The binder covers a surface of ribosome-recycling factor from Shewanella halifaxensis that runs from a pair of helices across neighboring loops to the edge of a sheet. Hydrophobic side chains lie along it, interspersed with charged and polar ones.

Target sequence: MINEIKSDAQTRMDKCVESTKTQMAKVRTGRAHPSLLDTIQVPYYGSLTPLKQVASVSIGDARTLTVSVFDRTMIAAVEKAIMSSDLGLNPMSAGATIRIPLPALTEERRKDLIKVVRAEAENGRIAIRNVRRDANSNVKELEKEKECTEDDVRRSEDDVQKLTDAHIKLVDDVLAAKEKELMEF

The starting design is a 68-residue minibinder with three helices: GEEEEDEEDEEDEEQRRRIMEIYRFMFKFMSDEEEEGHAKLMELYNSGTEKERKIINRLMLLKLQLSQ

Folding the sequences together gives this model.
């Protein structure tokens, strides 16, 4: 009974670590997504209108966006909205097309990326602690049913805590490896 | 006073909680939960403070830079 509870906790904690590893790997495979500019609003007939309703946004070459404005009379308003957006973008117009060079990846932006992956690592640690909570609760239920002793509960809680600490360490190792990778690319 | 410090601490704690939420949904946006991540980030953007909106804008740009 207690050994089954501890074995289940280990299996579930192993899965938490594997999930963290899998999620971290997905960051490297990020897909192009033109929704970057979805936060931009353009004045249009007295109301703020999402950029994508007045222009088509596409990914140009490796470091540019191309914004094709549907109505040429809106080009100045669209360009101004992009420039004012706090994204640090410097649009350049050519006819009905606006080209936006993307700024180089800075050290400050790498720190933002590290904060993103740290948040996911914390989710992993929380999941491991939830497994600990469940395991300890299940052992306490056995004591209430007189299927184990108070000494059994105490030993089980120590064992489950050791499992928890070991798996938290594994998550921390996954995070450290990812942080190192992100600082190098 | 102490109540004033507690109120400022609660406001700071709430902002830290919202910023952590921004990073959590940004992770989803960068992973296979892209649609949910994007939707939640837009909700946070529309209801957020100027500081929170600036963070979201920076993270949106970061995602595009990583995909190229």
């Amino acid at each position: 009974m207690i050994n089954e509870i501890k074995s289940d906790a280990q299996t579930r904690m192993d899965k938490c670590v594997e999930s963290t590893k899998t999620q971290m790997a997905k960051v490297r495979t990020g897909r192009a997504h033109p929704s970057l500019l979805d936060t931009i609003q353009v004045p249009y007939y007295g109301s703020l209108t999402p950029l994508k309703q007045v222009a088509s946004v596409s990914i140009g070459d490796a470091r540019t966006l191309t914004v094709s404005v549907f109505d040429r009379t809106m080009i100045a308003a669209v360009e101004k909205a992009i420039m004012s957006s706090d994204l640090g973008l410097n649009p350049m117009s050519a006819g009905a097309t606006i080209r936006i060079p993307l700024p180089a990846l800075t050290e400050e932006r790498r720190k933002d990326l590290i904060k993103v992956v740290r948040a996911e690592a914390e989710n992993g640690r929380i999941a491991i602690r939830n497994v600990r909570r469940d395991a300890n609760s299940n052992v306490k239920e056995l004591e209430k049913e007189k299927e184990c002793t108070e000494d059994d509960v105490r030993r089980s809680e120590d064992d489950v805590q050791k499992l928890t600490d070991a798996h938290i360490k594994l998550v921390d190792d996954v995070l450290a490896a990812k942080e190192k990778e992100l600082m190098e690319f | 006073g102490e109540e004033e410090e507690d109120e400022e601490d609660e406001e700071d704690e709430e902002q830290r909680r919202r910023i952590m939420e921004i990073y959590r949904f940004m992770f989803k946006f960068m992973s296979d939960e892209e649609e949910e991540g994007h939707a939640k980030l837009m909700e946070l953007y529309n209801s957020g403070t100027e500081k929170e909106r600036k963070i979201i804008n920076r993270l949106m740009l970061l995602k595009l830079q990583l995909s190229q």

All structures here are computer models, and every effect on binding is predicted from them rather than measured. Each trial mutates the baseline, the best design up to that point. Mutations are always in the binder, and target residues are labelled as such.

## Trial 1

F27R + D32Y + E34D + N57V alters all three helices. F27 lies among target Q23, M24, V27, V116, V117 and E120, and D32 forms a salt bridge with target K26. E34 touches target H33, while N57 hydrogen-bonds to target T39 and the backbone of target S85.

The combination is predicted to weaken binding greatly and is dropped. No reliable placement of the binder emerges. A charge in the largely hydrophobic site of F27 is a plausible cause, though it is not tested alone.

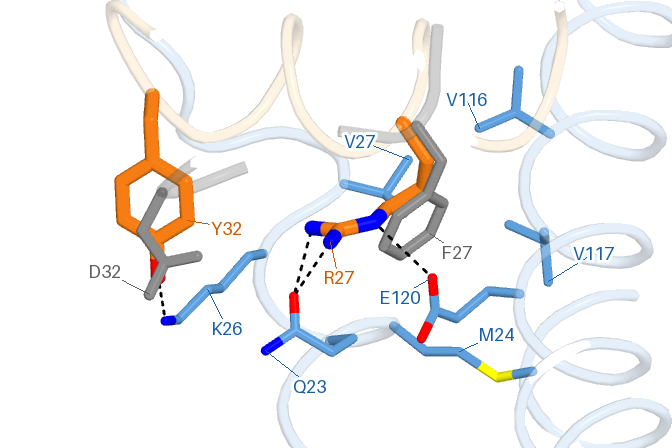
F27R and D32Y near target K26, V27 and V116, with old side chains gray, new ones orange and target residues blue. The close-ups each come from a single predicted structure, whose polar contacts are dashed; the text goes by what most predictions agree on, which may be fewer bonds.

## Trial 2

In S31G + E34D + M60L + L66P, the first three residues being replaced touch target K26, H33 and L36, respectively. L66, late in helix 3, rests against target L113 and F185.

These mutations are predicted to destabilize the complex severely, so the baseline stays. The bound arrangement is uncertain. Proline is the likeliest culprit, since it lacks the backbone hydrogen that a helix needs, and glycine may also loosen the loop.

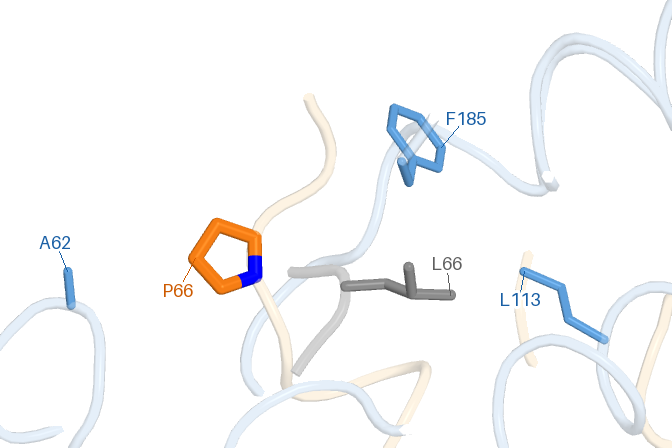
L66P beside target A62, L113 and F185.

## Trial 3

F29L replaces a helix 1 ring that leans on target H33. The mutation is predicted to be neutral and is not kept. L29 makes no lasting contact with the target, which suggests that the ring contributes little.

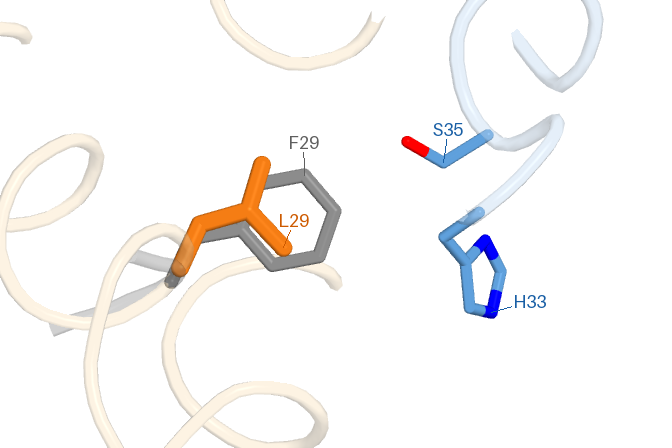
F29L with target H33 and S35.

## Trial 4

S31T adds a methyl group in the loop after helix 1, where serine touches target K26.

The variant is predicted to bind more tightly and becomes the baseline. T31 touches the same lysine, so the contacts do not explain the gain. Its branched side chain may steady the loop.

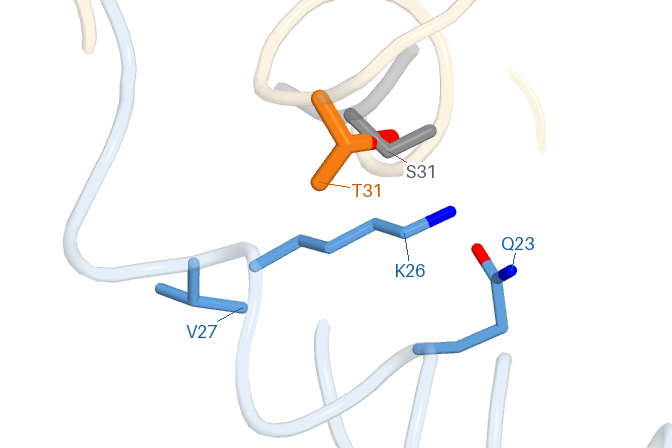
S31T near target Q23, K26 and V27.

## Trial 5

Y23R changes a helix 1 tyrosine that lies against target K115 and V116.

It is predicted to diminish binding, though with some doubt, and Y23 stays. R23 reaches both residues but brings a positive charge close to target K115. An uncharged ring probably suits the valine and the hydrocarbon stem of the lysine better.

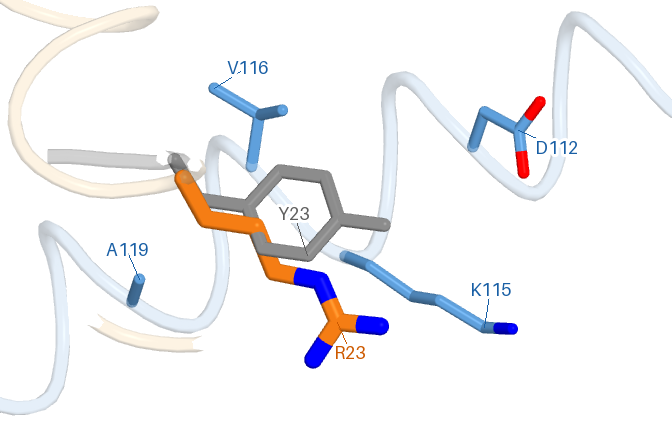
Y23R alongside target K115 and V116.

## Trial 6

E34S + Y45W + M60L + Q65L spans helices 2 and 3. E34 touches target H33, Y45 rests on target T39, and M60 grazes target L36 and T39. Q65 meets target L105 and hydrogen-bonds to the backbone of target P103.

Predicted binding is essentially unchanged, and the baseline stands. S34 loses contact, W45 stays on target T39, and L60 settles against target L36. L65 trades the hydrogen bond for packing with target L102, P103 and L105, so gains and losses may cancel.

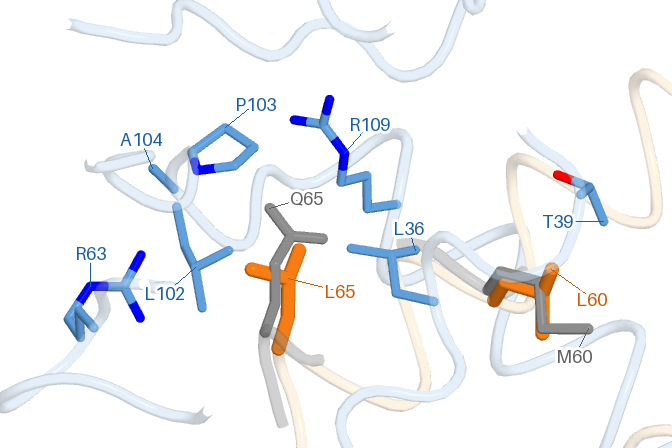
Q65L and M60L with target L36, T39, L102 and P103.

## Trial 7

H38W + N57Q + L64F + Q65Y enlarges four side chains. H38 hydrogen-bonds to target D38, N57 to target T39, and Q65 to the backbone of target P103. L64 sits among target L36, L65 and L102.

This set is predicted to be neutral and is not carried forward. W38 now hydrogen-bonds to target H33, and Q57 still bonds to target T39. F64 extends to target A32 and I59, while Y65 bonds to the backbone of target P103 and A104. The region appears to have room for rings, without a net reward for filling it.

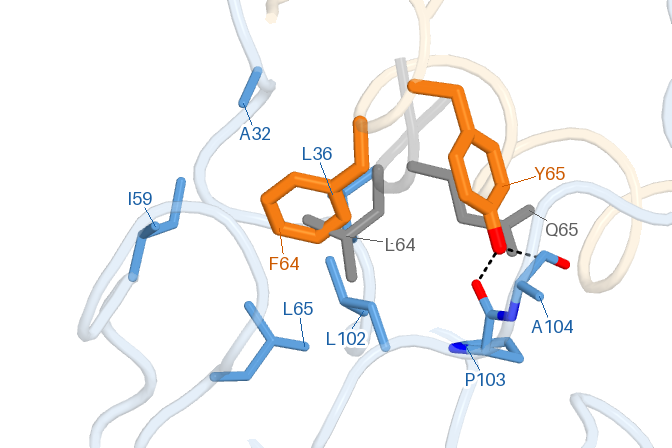
L64F and Q65Y among target L36, I59, L102, P103 and A104.

## Trial 8

L64Y alone changes the leucine that sits among target L36, L65 and L102.

The mutation is predicted to be deleterious, and L64 is retained. Y64 hydrogen-bonds to the backbone of target A62, R63 and T64 but leaves target L36 and L65. Phenylalanine keeps those leucine contacts in trial 7, so the hydroxyl may be drawing the ring toward polar partners at the expense of hydrophobic packing.

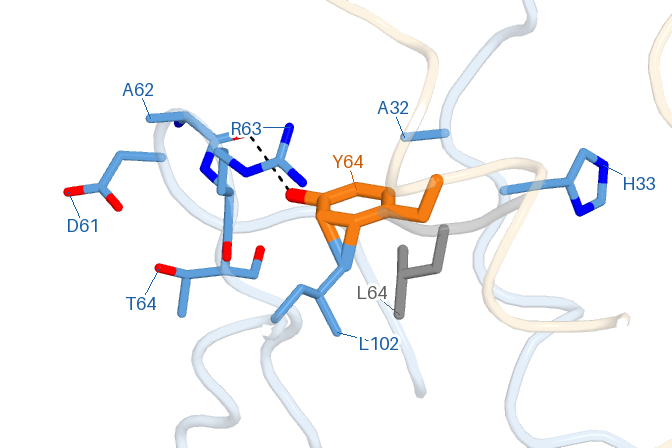
L64Y near target A62, R63, T64 and L102.

## Trial 9

M30L + M60L + L64A + Q65I changes helices 1 and 3. M30 touches target L113, M60 skims target L36 and T39, and L64 occupies the target's leucine cluster. Q65 has its hydrogen bond to the backbone of target P103.

Together they are predicted to strengthen binding, and all four enter the baseline. I65 lies against target P103, L105 and R109, A64 keeps target L36, and L30 and L60 make only glancing contact. Hydrophobic packing by I65 beside a smaller neighbor may improve the fit, but no single mutation can be credited.

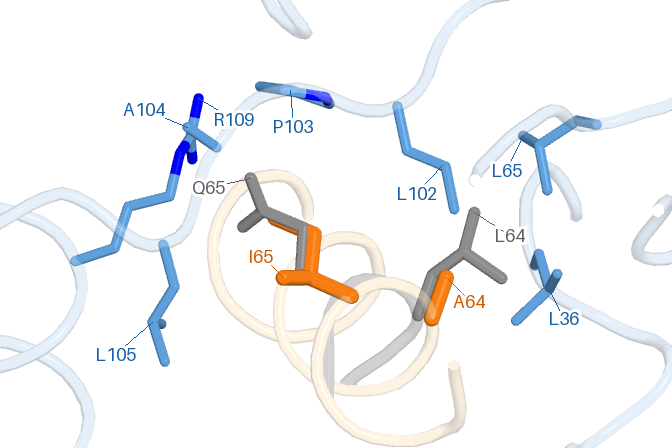
Q65I and L64A with target L36, P103, L105 and R109.

## Trial 10

D32W + L60M + L62W + Q68Y introduces three aromatic residues. D32 pairs with target K26, and L60 brushes target L36 and T39. L62 sits on target D112 and L113, and the terminal Q68 on target R63 and L102.

The variant is predicted to bind far more weakly and is discarded. W32 loses the salt bridge, M60 meets target S35 and L36, and W62 spreads to target L105, R109, R110 and F185. Y68 moves to target G30, R31, A32 and I59. The added bulk may force a poorer fit, compounding the lost charge pair.

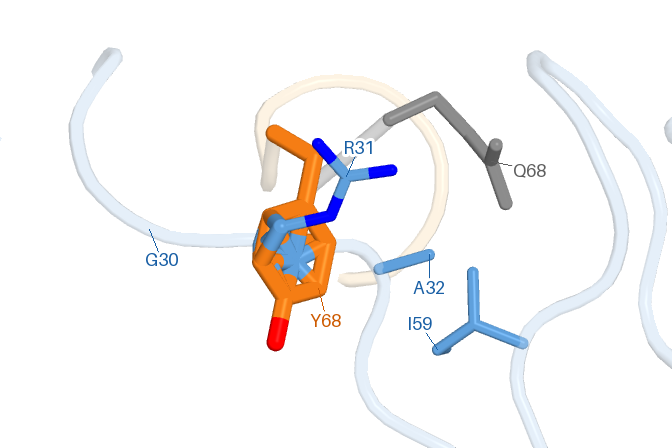
Q68Y near target G30, R31, A32 and I59, with the old binder superimposed on the new pose.

## Trial 11

Y23E + F29W + M42K + L66M touches every helix. Y23 covers target K115 and V116, F29 meets target H33, and M42 lies on target D38 and T39. L66 contacts target L105, L113 and F185.

The set is predicted to diminish binding sharply and is rejected. No trustworthy bound structure is available to explain why. Although E23 and K42 look complementary to nearby target charges, both replace side chains that provide packing.

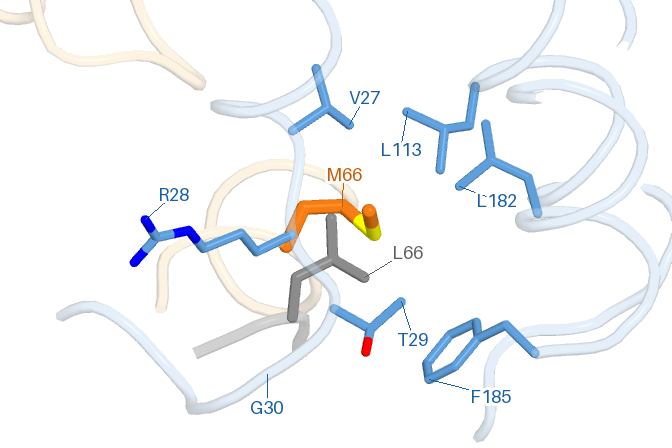
L66M with target V27, L113 and F185.

## Trial 12

Y23E + Y45T + L62I + A64M removes the rings resting on target K115 and V116 and on target T39. It also alters L62, on target D112 and L113, and A64, on target L36.

This is predicted to be strongly deleterious, leaving the baseline in place. E23 keeps its neighbors but forms no salt bridge, and T45 loses contact. I62 shifts toward target L105 and R109, while M64 extends to target L87, L89 and L102. Losing Y23 is a suspect shared with trials 5 and 11, although the other mutations may contribute.

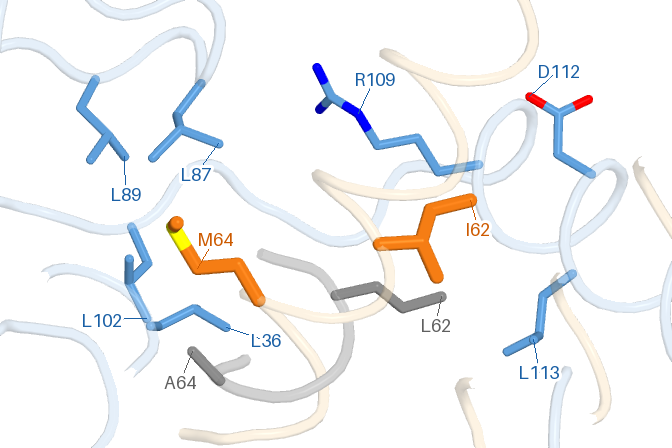
L62I and A64M among target L36, L87, L89, L102, R109 and L113.

## Trial 13

In G1S + F25A + F29M + S47T, only F29 starts with a steady partner, target H33.

The mutations are predicted to stabilize the complex, and all four are carried forward. M29 only brushes target S35. Elsewhere, L30 gains a backbone-to-backbone hydrogen bond with target R28, and L62 gains contact with target R109. The mutated residues' own contacts do not explain the result, which may reflect a subtle reseating of the binder.

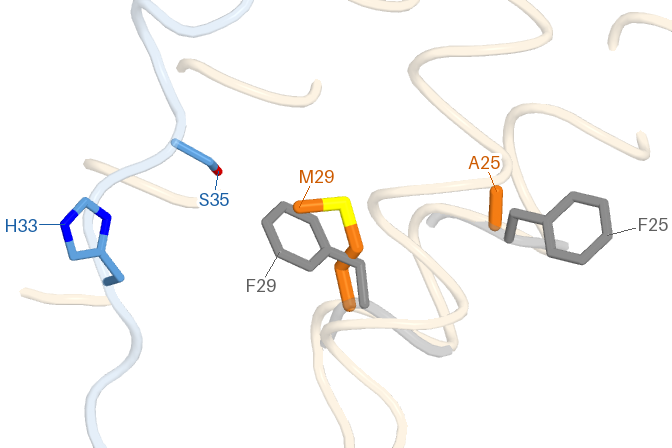
F29M and F25A with target H33 and S35.

## Trial 14

R24Q removes a charge from helix 1, where arginine touches target A119 and hydrogen-bonds to target N123.

Binding is predicted to stay about the same, so R24 remains. Q24 preserves both interactions, suggesting that they do not depend on the charge.

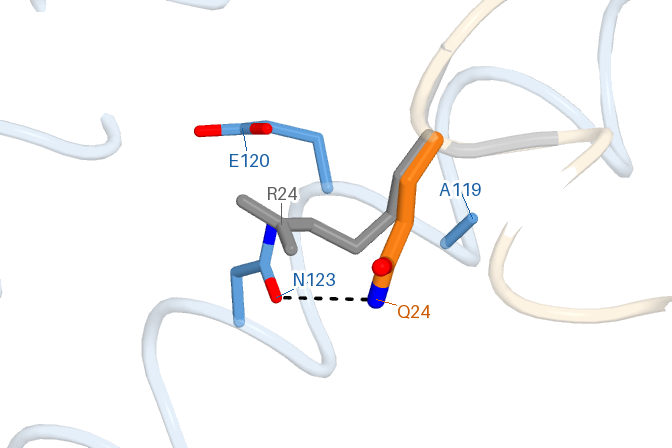
R24Q beside target A119, E120 and N123.

## Trial 15

M20W + F27W + Y45Q + L61V changes four packing residues. M20 lies on target A119 and E122, and F27 fills the site around target V27 and V116. Y45 rests on target T39, and L61 on target L36 and P103.

The combination is predicted to weaken binding substantially and is not adopted. W20 touches target A119 and N123, W27 and V61 keep their predecessors' partners, and Q45 scarcely reaches target T39. Crowding by tryptophan or thinner packing at positions 45 and 61 could be responsible, since having the same neighbors does not guarantee the same fit.

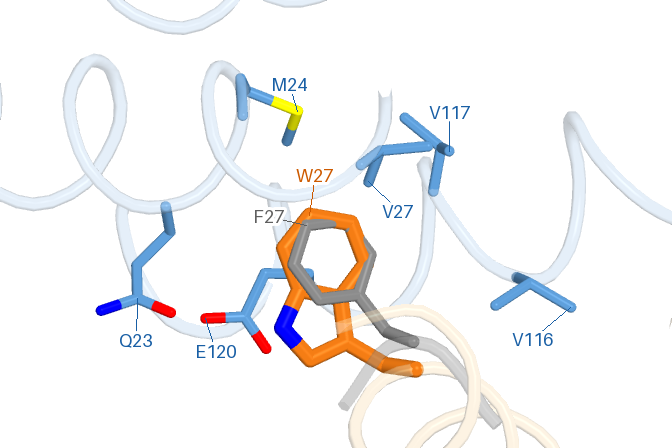
F27W among target Q23, M24, V27, V116, V117 and E120.

## The resulting design

The best design is the baseline from trial 13, which is predicted to bind far more tightly than the start and has a confidently modelled interface. It carries G1S + F25A + F29M + M30L + S31T + S47T + M60L + L64A + Q65I.

Final sequence: SEEEEDEEDEEDEEQRRRIMEIYRAMFKMLTDEEEEGHAKLMELYNTGTEKERKIINRLLLLKAILSQ

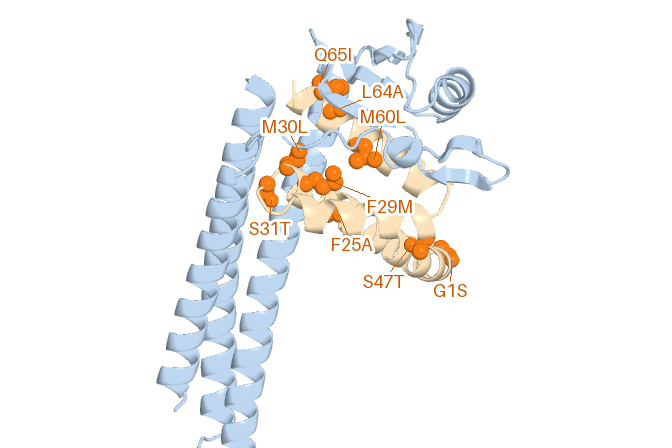
The final complex, with the target pale blue, the binder pale orange and side chains that differ from the start as orange spheres.

## What this target wants

The predictions favor two hydrophobic contact areas. On helix 1, F27 sits between the target helices, with M20, Y23 and M26 covering the stretch around target V116 and A119. On helix 3, leucines at 60, 61, 62 and 66, a small A64 and a branched I65 cover target L36, L102, P103, L105 and L113. Support for A64 and I65 comes from a joint change.

Between these areas, the models favor threonine at binder position 31, the one gain isolated to a single mutation, and place M42 and Y45 on target T39. Polar links complete the interface: D32 and R58 pair with target K26 and D112, while R24, H38 and N57 hydrogen-bond to target N123, D38 and T39. Binder position 24 also accepts glutamine, and position 29 needs no ring.

The predictions argue against tyrosine at binder position 64 and, less firmly, a charge at 23. Combined trials also caution against arginine or tryptophan at 27, aromatics at 32, small polar residues at 45, replacing L62, and proline in helix 3.